Engineer: The target is a bacterial GIY-YIG nuclease family protein: MEVRYELETGWPVNSTLQQRISAYIRSDRAKKFKVGITNNPERRASSYDTQCAIQRATKYDEMIVVYQTQSKRNLDQMERFLIEYYDGNSDNINNGGGGPKGDPPYFLYVVRRRLCR

The starting minibinder is: SLSEAELKAELAEPMKDAPKELRDYLEAVKNPDKKFPDVPEIVKLVAAEKARAKKKFDAGKLSKRQYRDYIQFLSNFENEVKAQSAQ

Predicted structure:
Amino acid sequence: MEVRYELETGWPVNSTLQQRISAYIRSDRAKKFKVGITNNPERRASSYDTQCAIQRATKYDEMIVVYQTQSKRNLDQMERFLIEYYDGNSDNINNGGGGPKGDPPYFLYVVRRRLCR
Amino acid sequence: SLSEAELKAELAEPMKDAPKELRDYLEAVKNPDKKFPDVPEIVKLVAAEKARAKKKFDAGKLSKRQYRDYIQFLSNFENEVKAQSAQ
């Protein structure tokens, strides 16, 4: 899976992050998407590839990392907001209780399956 | 709904006349390696800025969205400072 860093600069509020993510997951750009958090985007991206290969999980072809923070508190509330906002349209099946266990920095990302060209 | 550029411009208005010291801390926190030995003073500046924003909102000078998003921004900034200083 390709990992792409498009980190937010400026005013990192829920509405701004939501608007950016919505631009990446529009129905004319993506078939499937999931929002998540991690302290290691590349390792998380590899884990999605392994889950696809072994557990027949959804194949995502790109991870877009949209926000970096030292604050787990900020990250958890942003993830919760986004999961609730996209409820019924994302592949998220719970409210994200498996957040990062390790050291900062922490990252908010979206994984998507793009439309074929 | 508003574009990302319009949202950012709308969130910038509440901050327009914010104290220079607060603006300097907002710039400094962009460096994730920055430590803040003066966290209690930063918390006081954030509280004062939230009170200033409430006065503007009560006077009709901020929209409900501008006020809510600015308060959230200030809270996120405070949490970031605390997290960077705890490391």

Analyst: All structures and effects on binding here are computational predictions, not measurements.

Engineer: The first round puts S3H/E4S/Q87F into the binder. What happens?

Analyst: It is a predicted loss, so the starting design stays as the template. Binder E4, in helix 1, forms a salt bridge with target R20, which serine trades for a hydrogen bond to target E8. Neither new loop residue holds a steady contact, and the touch on target P104 goes. Binder K8 also loses its salt bridge to target E8.

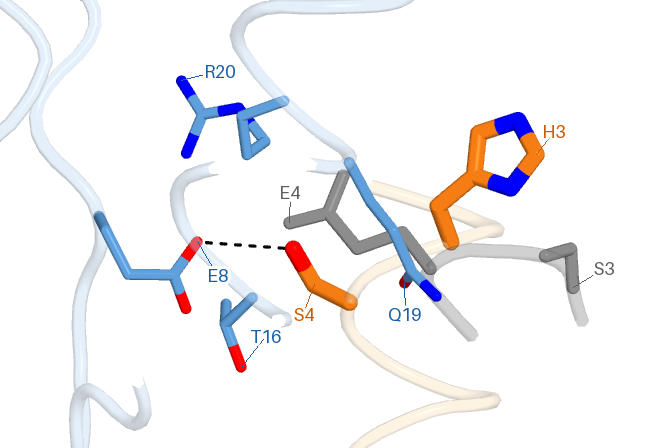
E4S and S3H near target E8, Q19 and R20, with old side chains gray, new ones orange and target residues blue. The close-ups each come from a single predicted structure, whose polar contacts are dashed; the text goes by what most predictions agree on, which may be fewer bonds.

Engineer: What about K8R/Q72D/S75D?

Analyst: That also gives a predicted loss. Arginine preserves the bridge to target E8, and binder position 75 still only grazes target N74. Binder Q72, in helix 4, hydrogen-bonds to the backbone of target N14, which the shorter aspartate hardly reaches. The binder shifts, gaining hydrogen bonds elsewhere but losing its bridge to target R20.

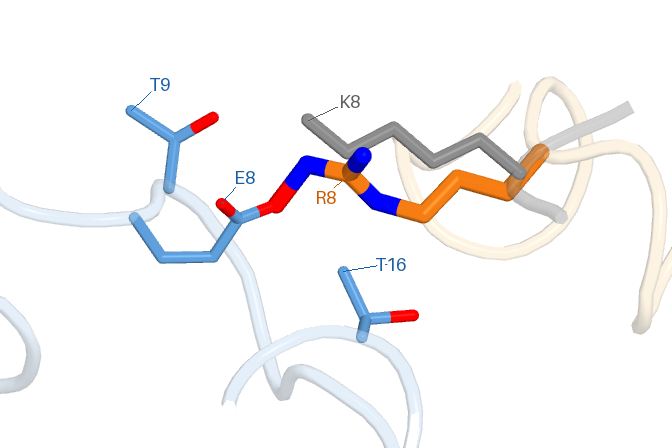
K8R beside target E8, T9 and T16.

Engineer: And E4V/Q72P/E80D?

Analyst: The predicted loss is large. No reliable placement emerges, so there are no new contacts to read. Valine cannot form a salt bridge, proline may distort helix 4, and aspartate may fall short of target T69 and Q70, the hydrogen-bond partners of binder E80. Any of these could contribute.

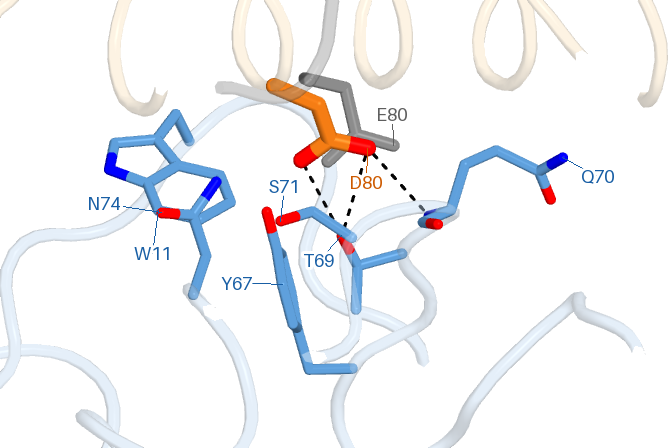
E80D among target Y67, T69, Q70 and N74.

Engineer: How does E4S/N76D/S85H fare?

Analyst: It comes out as a predicted loss. Serine again gives up the bridge to target R20. In helix 4, binder N76 hydrogen-bonds to the backbone of target P12, and aspartate drops that bond, plausibly because its side chain cannot donate one. Binder position 85 stays out of contact. The pose moves, breaking links to target E8, N14 and Q19.

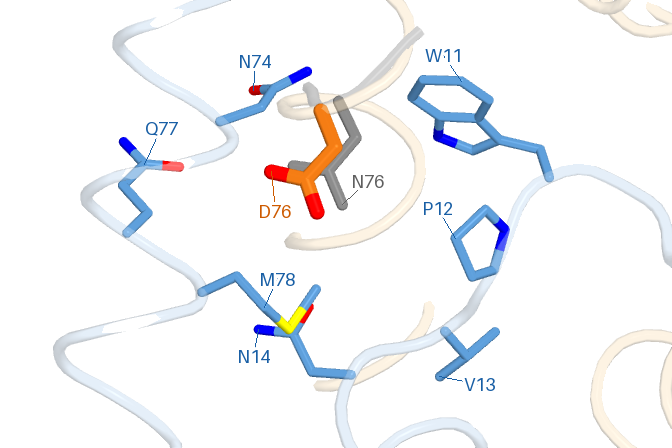
N76D with target W11, P12 and N74.

Engineer: What does L7I/L26M/D69N do?

Analyst: It brings a predicted gain and becomes the template. Isoleucine in helix 1 still rests against target S15, though no longer against Q19. Methionine in helix 2 just reaches target W11, while asparagine in helix 4 gives up a hydrogen bond to target S15. Binder S1 gains one to target Q19. These mixed shifts don't clearly explain the gain.

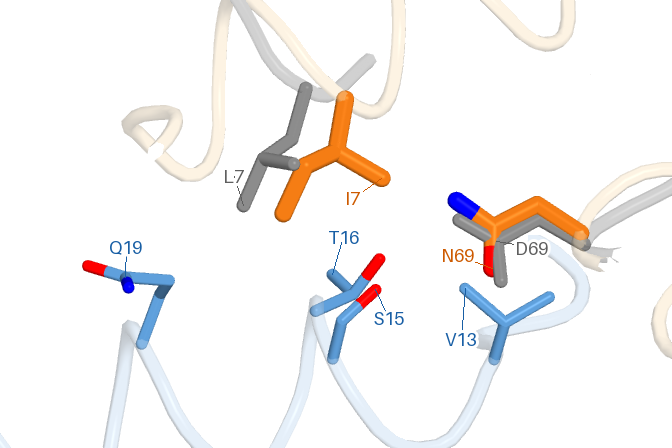
L7I and D69N near target V13, S15, T16 and Q19.

Engineer: On that template, what comes of D38N/F73M/S85E?

Analyst: A gain is predicted, and all three changes carry forward. The two loop positions have no lasting target contact. Methionine in helix 4 lies against target W11, as phenylalanine did, and binder M26 adds a backbone hydrogen bond to that tryptophan. A flexible side chain may let the ring settle better, but its effect isn't isolated.

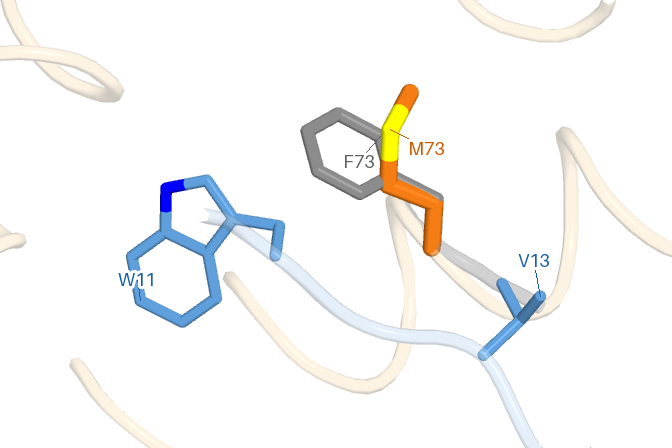
F73M beside target W11 and V13.

Engineer: How about I7L/M26I/N79D?

Analyst: This round is a predicted loss. Leucine touches target S15 and T16, and aspartate in helix 4 swaps a hydrogen bond to target N74 for a salt bridge with target R73. Binder I26 loses methionine's backbone bond and most of its packing with target W11, which may outweigh the added contacts.

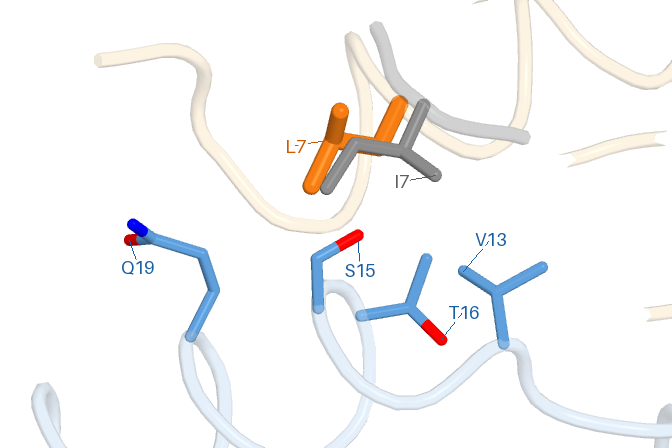
I7L near target V13, S15, T16 and Q19.

Engineer: And V29L/Q72S/N79E?

Analyst: Predicted binding is essentially unchanged, so the template stays. Leucine in helix 2 meets target W11 as valine does. Serine loses glutamine's hold on target N14, while glutamate hydrogen-bonds to target S71 and lies along R73 and N74. The two effects might offset each other.

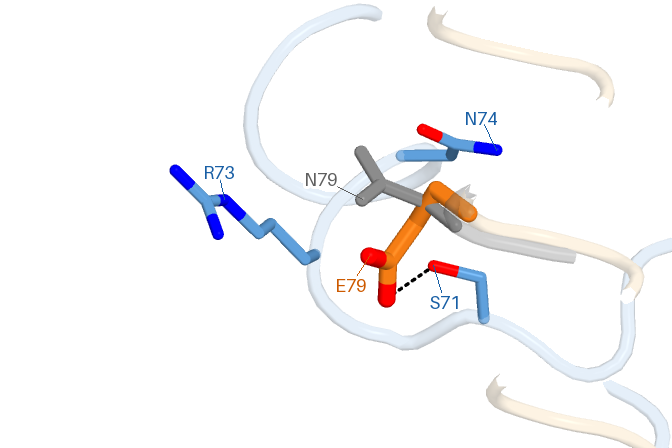
N79E with target S71, R73 and N74.

Engineer: What is the call on E4A/K30R/Q84S?

Analyst: Neither gain nor loss is predicted, and the changes are dropped. Alanine removes the bridge to target R20, and serine scarcely reaches target Q70. Arginine in helix 2 may compensate: where lysine touches target T9, it contacts target W11 and hydrogen-bonds to Y67 and the Q68 backbone.

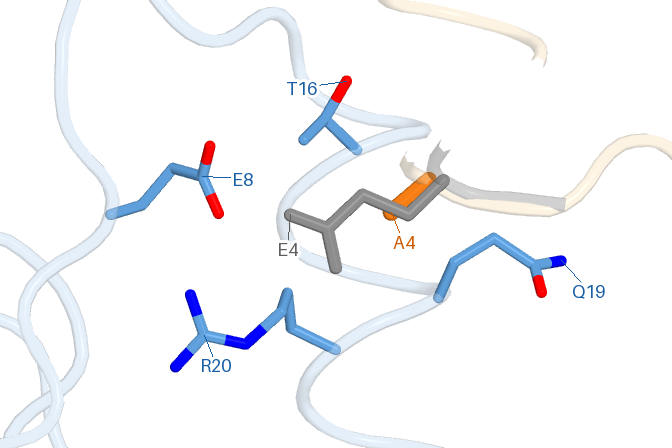
E4A near target E8, T16, Q19 and R20.

Engineer: What happens with Q72S/N76H/A83Y?

Analyst: These helix 4 changes give a large predicted loss. Serine lets go of target V13 and N14. Histidine reaches target Q77 and M78 but forfeits the bond to the P12 backbone. Tyrosine contacts target Q70 without alanine's touch on S71, and binder Q84 loses its packing. Since Q72S appeared in a neutral round, the other changes or the combination probably matter.

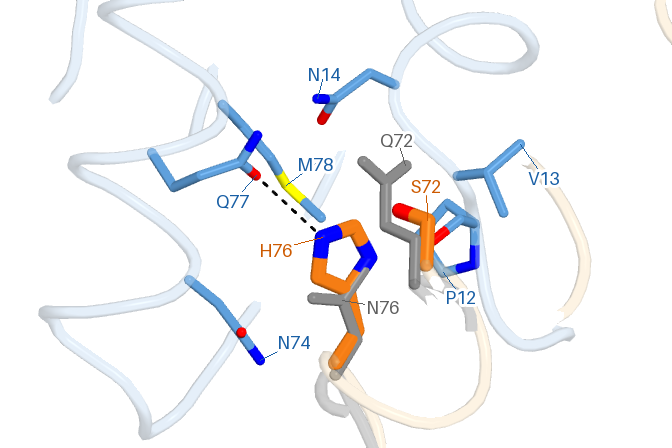
N76H and Q72S among target P12, N14, N74 and Q77.

Engineer: And M26I/Q72E/E80K?

Analyst: A large loss is predicted here too, with no dependable pose. In the template, these positions hydrogen-bond to target W11, N14, T69 and Q70. Lysine reverses the charge at binder position 80 and replaces an acceptor with a donor, a plausible problem, though all three changes are suspects.

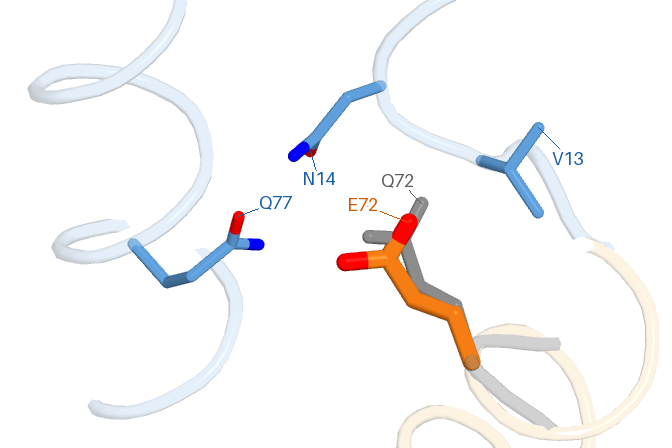
Q72E, overlaid on the template's pose, near target V13, N14 and Q77.

Engineer: Where does Q72L/N76H/F77L land?

Analyst: It is a predicted loss. Binder L72 still sits against target V13 and N14, and binder H76 and L77 both touch target W11. However, the hydrogen bonds to the backbone of target N14 and P12 are gone, suggesting that packing alone doesn't replace them.

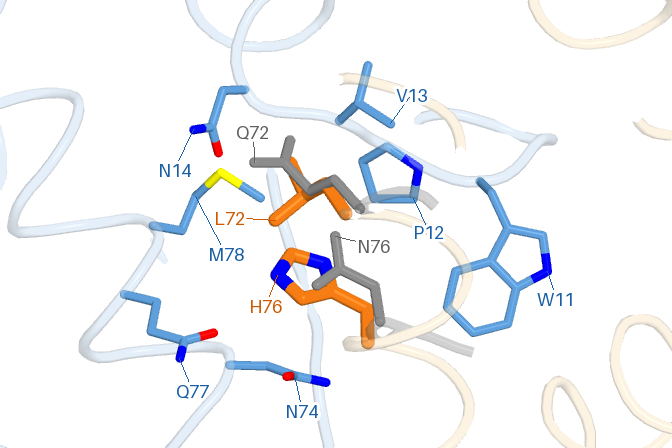
N76H and Q72L with target W11, P12, N14 and N74.

Engineer: What about P32L/Q72L/Q84S?

Analyst: The prediction is a large loss. The loop leucine gains packing and a backbone hydrogen bond at target Q70, but serine mostly withdraws from that residue, and binder L72 keeps only target V13. Binder S1 also loses its bond to target Q19. Q84S featured in a neutral round, so losing target N14 is the likelier contributor.

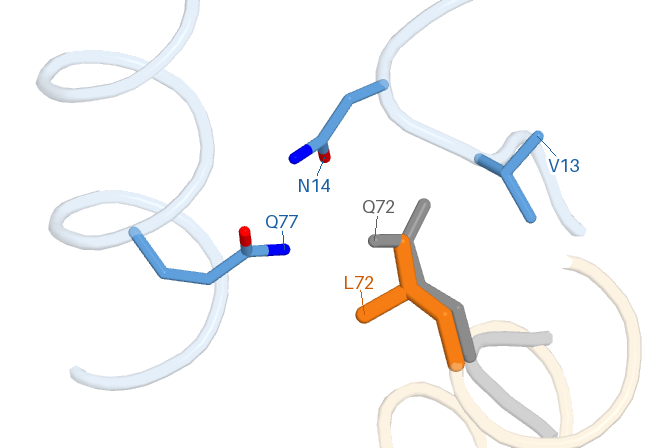
Q72L beside target V13, N14 and Q77.

Engineer: How does S3V/Q72M/Q84Y compare with the template?

Analyst: It shows a large predicted loss. Valine adds packing against target Q19, tyrosine keeps target Q70, and methionine covers target V13 and N14. Missing are glutamine's hydrogen bond to target N14 and binder L2's backbone bond to target Q19. Those polar links may matter, though the contacts don't fully explain the size of the loss.

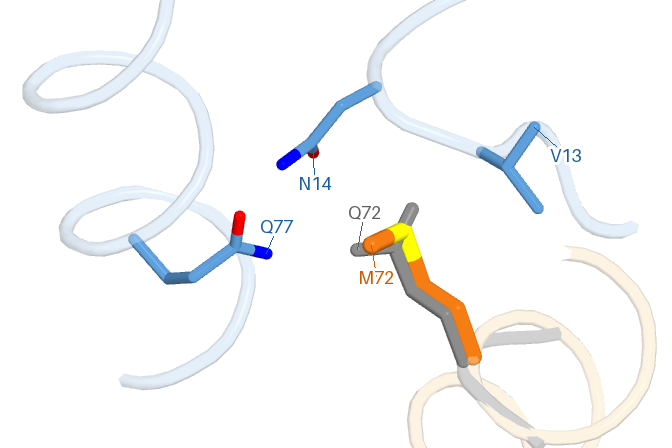
Q72M beside target V13, N14 and Q77.

Engineer: And Y25A/K34V/P37D?

Analyst: This yields a predicted gain and becomes the template. None of these positions, in helix 2 and the following loop, steadily touches the target before or after. Elsewhere, binder K30 and N76 take over from V29 and E80 against target W11, and binder P32 meets target Q70. The effect may be indirect, through how the binder's helices sit.

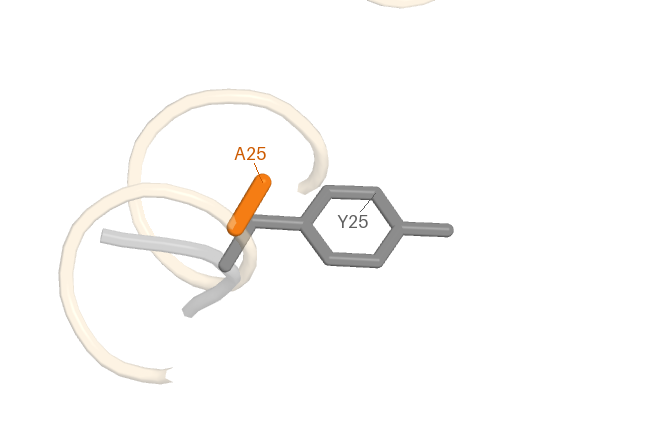
Y25A, with no target residue close enough to draw.

Engineer: What follows from L2T/K8D/P32S?

Analyst: A large predicted loss follows. Threonine keeps the backbone bond to target Q19, but serine loses proline's contact with target Q70. Aspartate in helix 1 removes the salt bridge to target E8 and may repel that glutamate. Binder N76 also slips off target W11.

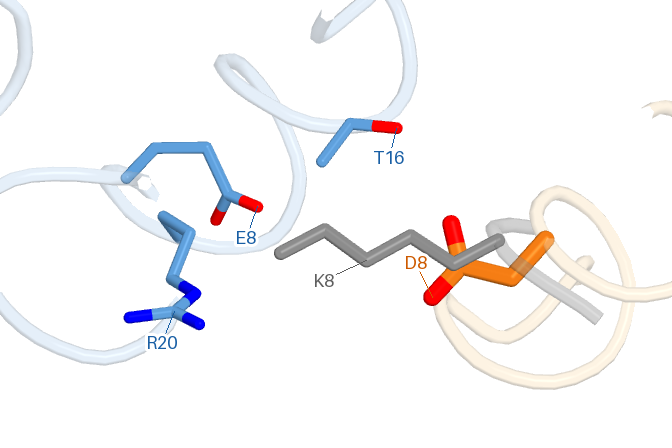
K8D near target E8, T16 and R20.

Engineer: What about E4K/I7S/E80F?

Analyst: The predicted loss is large, and the binder's placement is too uncertain to read. Lysine could repel target R20, serine offers less surface to target S15, and phenylalanine cannot make glutamate's hydrogen bonds to target Y67, T69 and N74. Their separate effects are unknown.

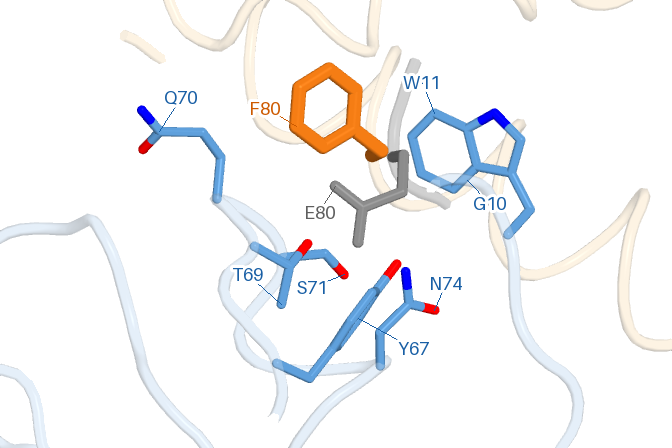
E80F among target W11, Y67, T69 and N74.

Engineer: Which design is best overall?

Analyst: The one combining L7I/L26M/D69N, D38N/F73M/S85E and Y25A/K34V/P37D. It shows a large predicted gain over the start, with a confidently modelled interface: SLSEAEIKAELAEPMKDAPKELRDAMEAVKNPDVKFDNVPEIVKLVAAEKARAKKKFDAGKLSKRQYRNYIQMLSNFENEVKAQEAQ

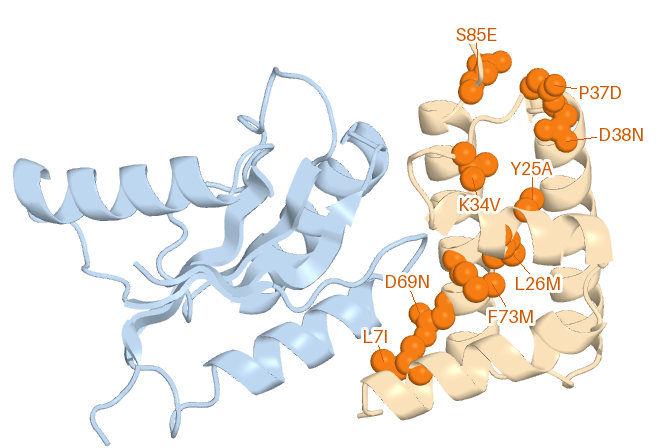
The final complex, with the target pale blue, the binder pale orange and side chains that differ from the start as orange spheres.

Engineer: So what does this target want from a binder?

Analyst: The predictions favor nonpolar packing around target W11, supported by well-placed hydrogen bonds. Binder M26, M73 and F77 supply flexible or aromatic surfaces for that ring, with K30 and N76 alongside.

On helix 4, they favor amides at binder Q72 and N76, which bond to the backbone of target N14 and P12, and a glutamate at 80, which reaches target Y67, T69 and N74. Small A83 fits against target Q70 and S71. On helix 1, hydrophobic binder I7 and L11 meet target S15 and V13, while positive K8 pairs with target E8. Negative binder E4 pairs with target R20, though one neutral round does without it.

The clearest thing to avoid is replacing binder E80, since every such variant lacks a reliable pose. Hydrophobic or acidic residues at binder position 72, aspartate or histidine at 76, isoleucine at 26 and aspartate at 8 also accompany predicted losses. Because the changes come in groups, each preference remains an inference.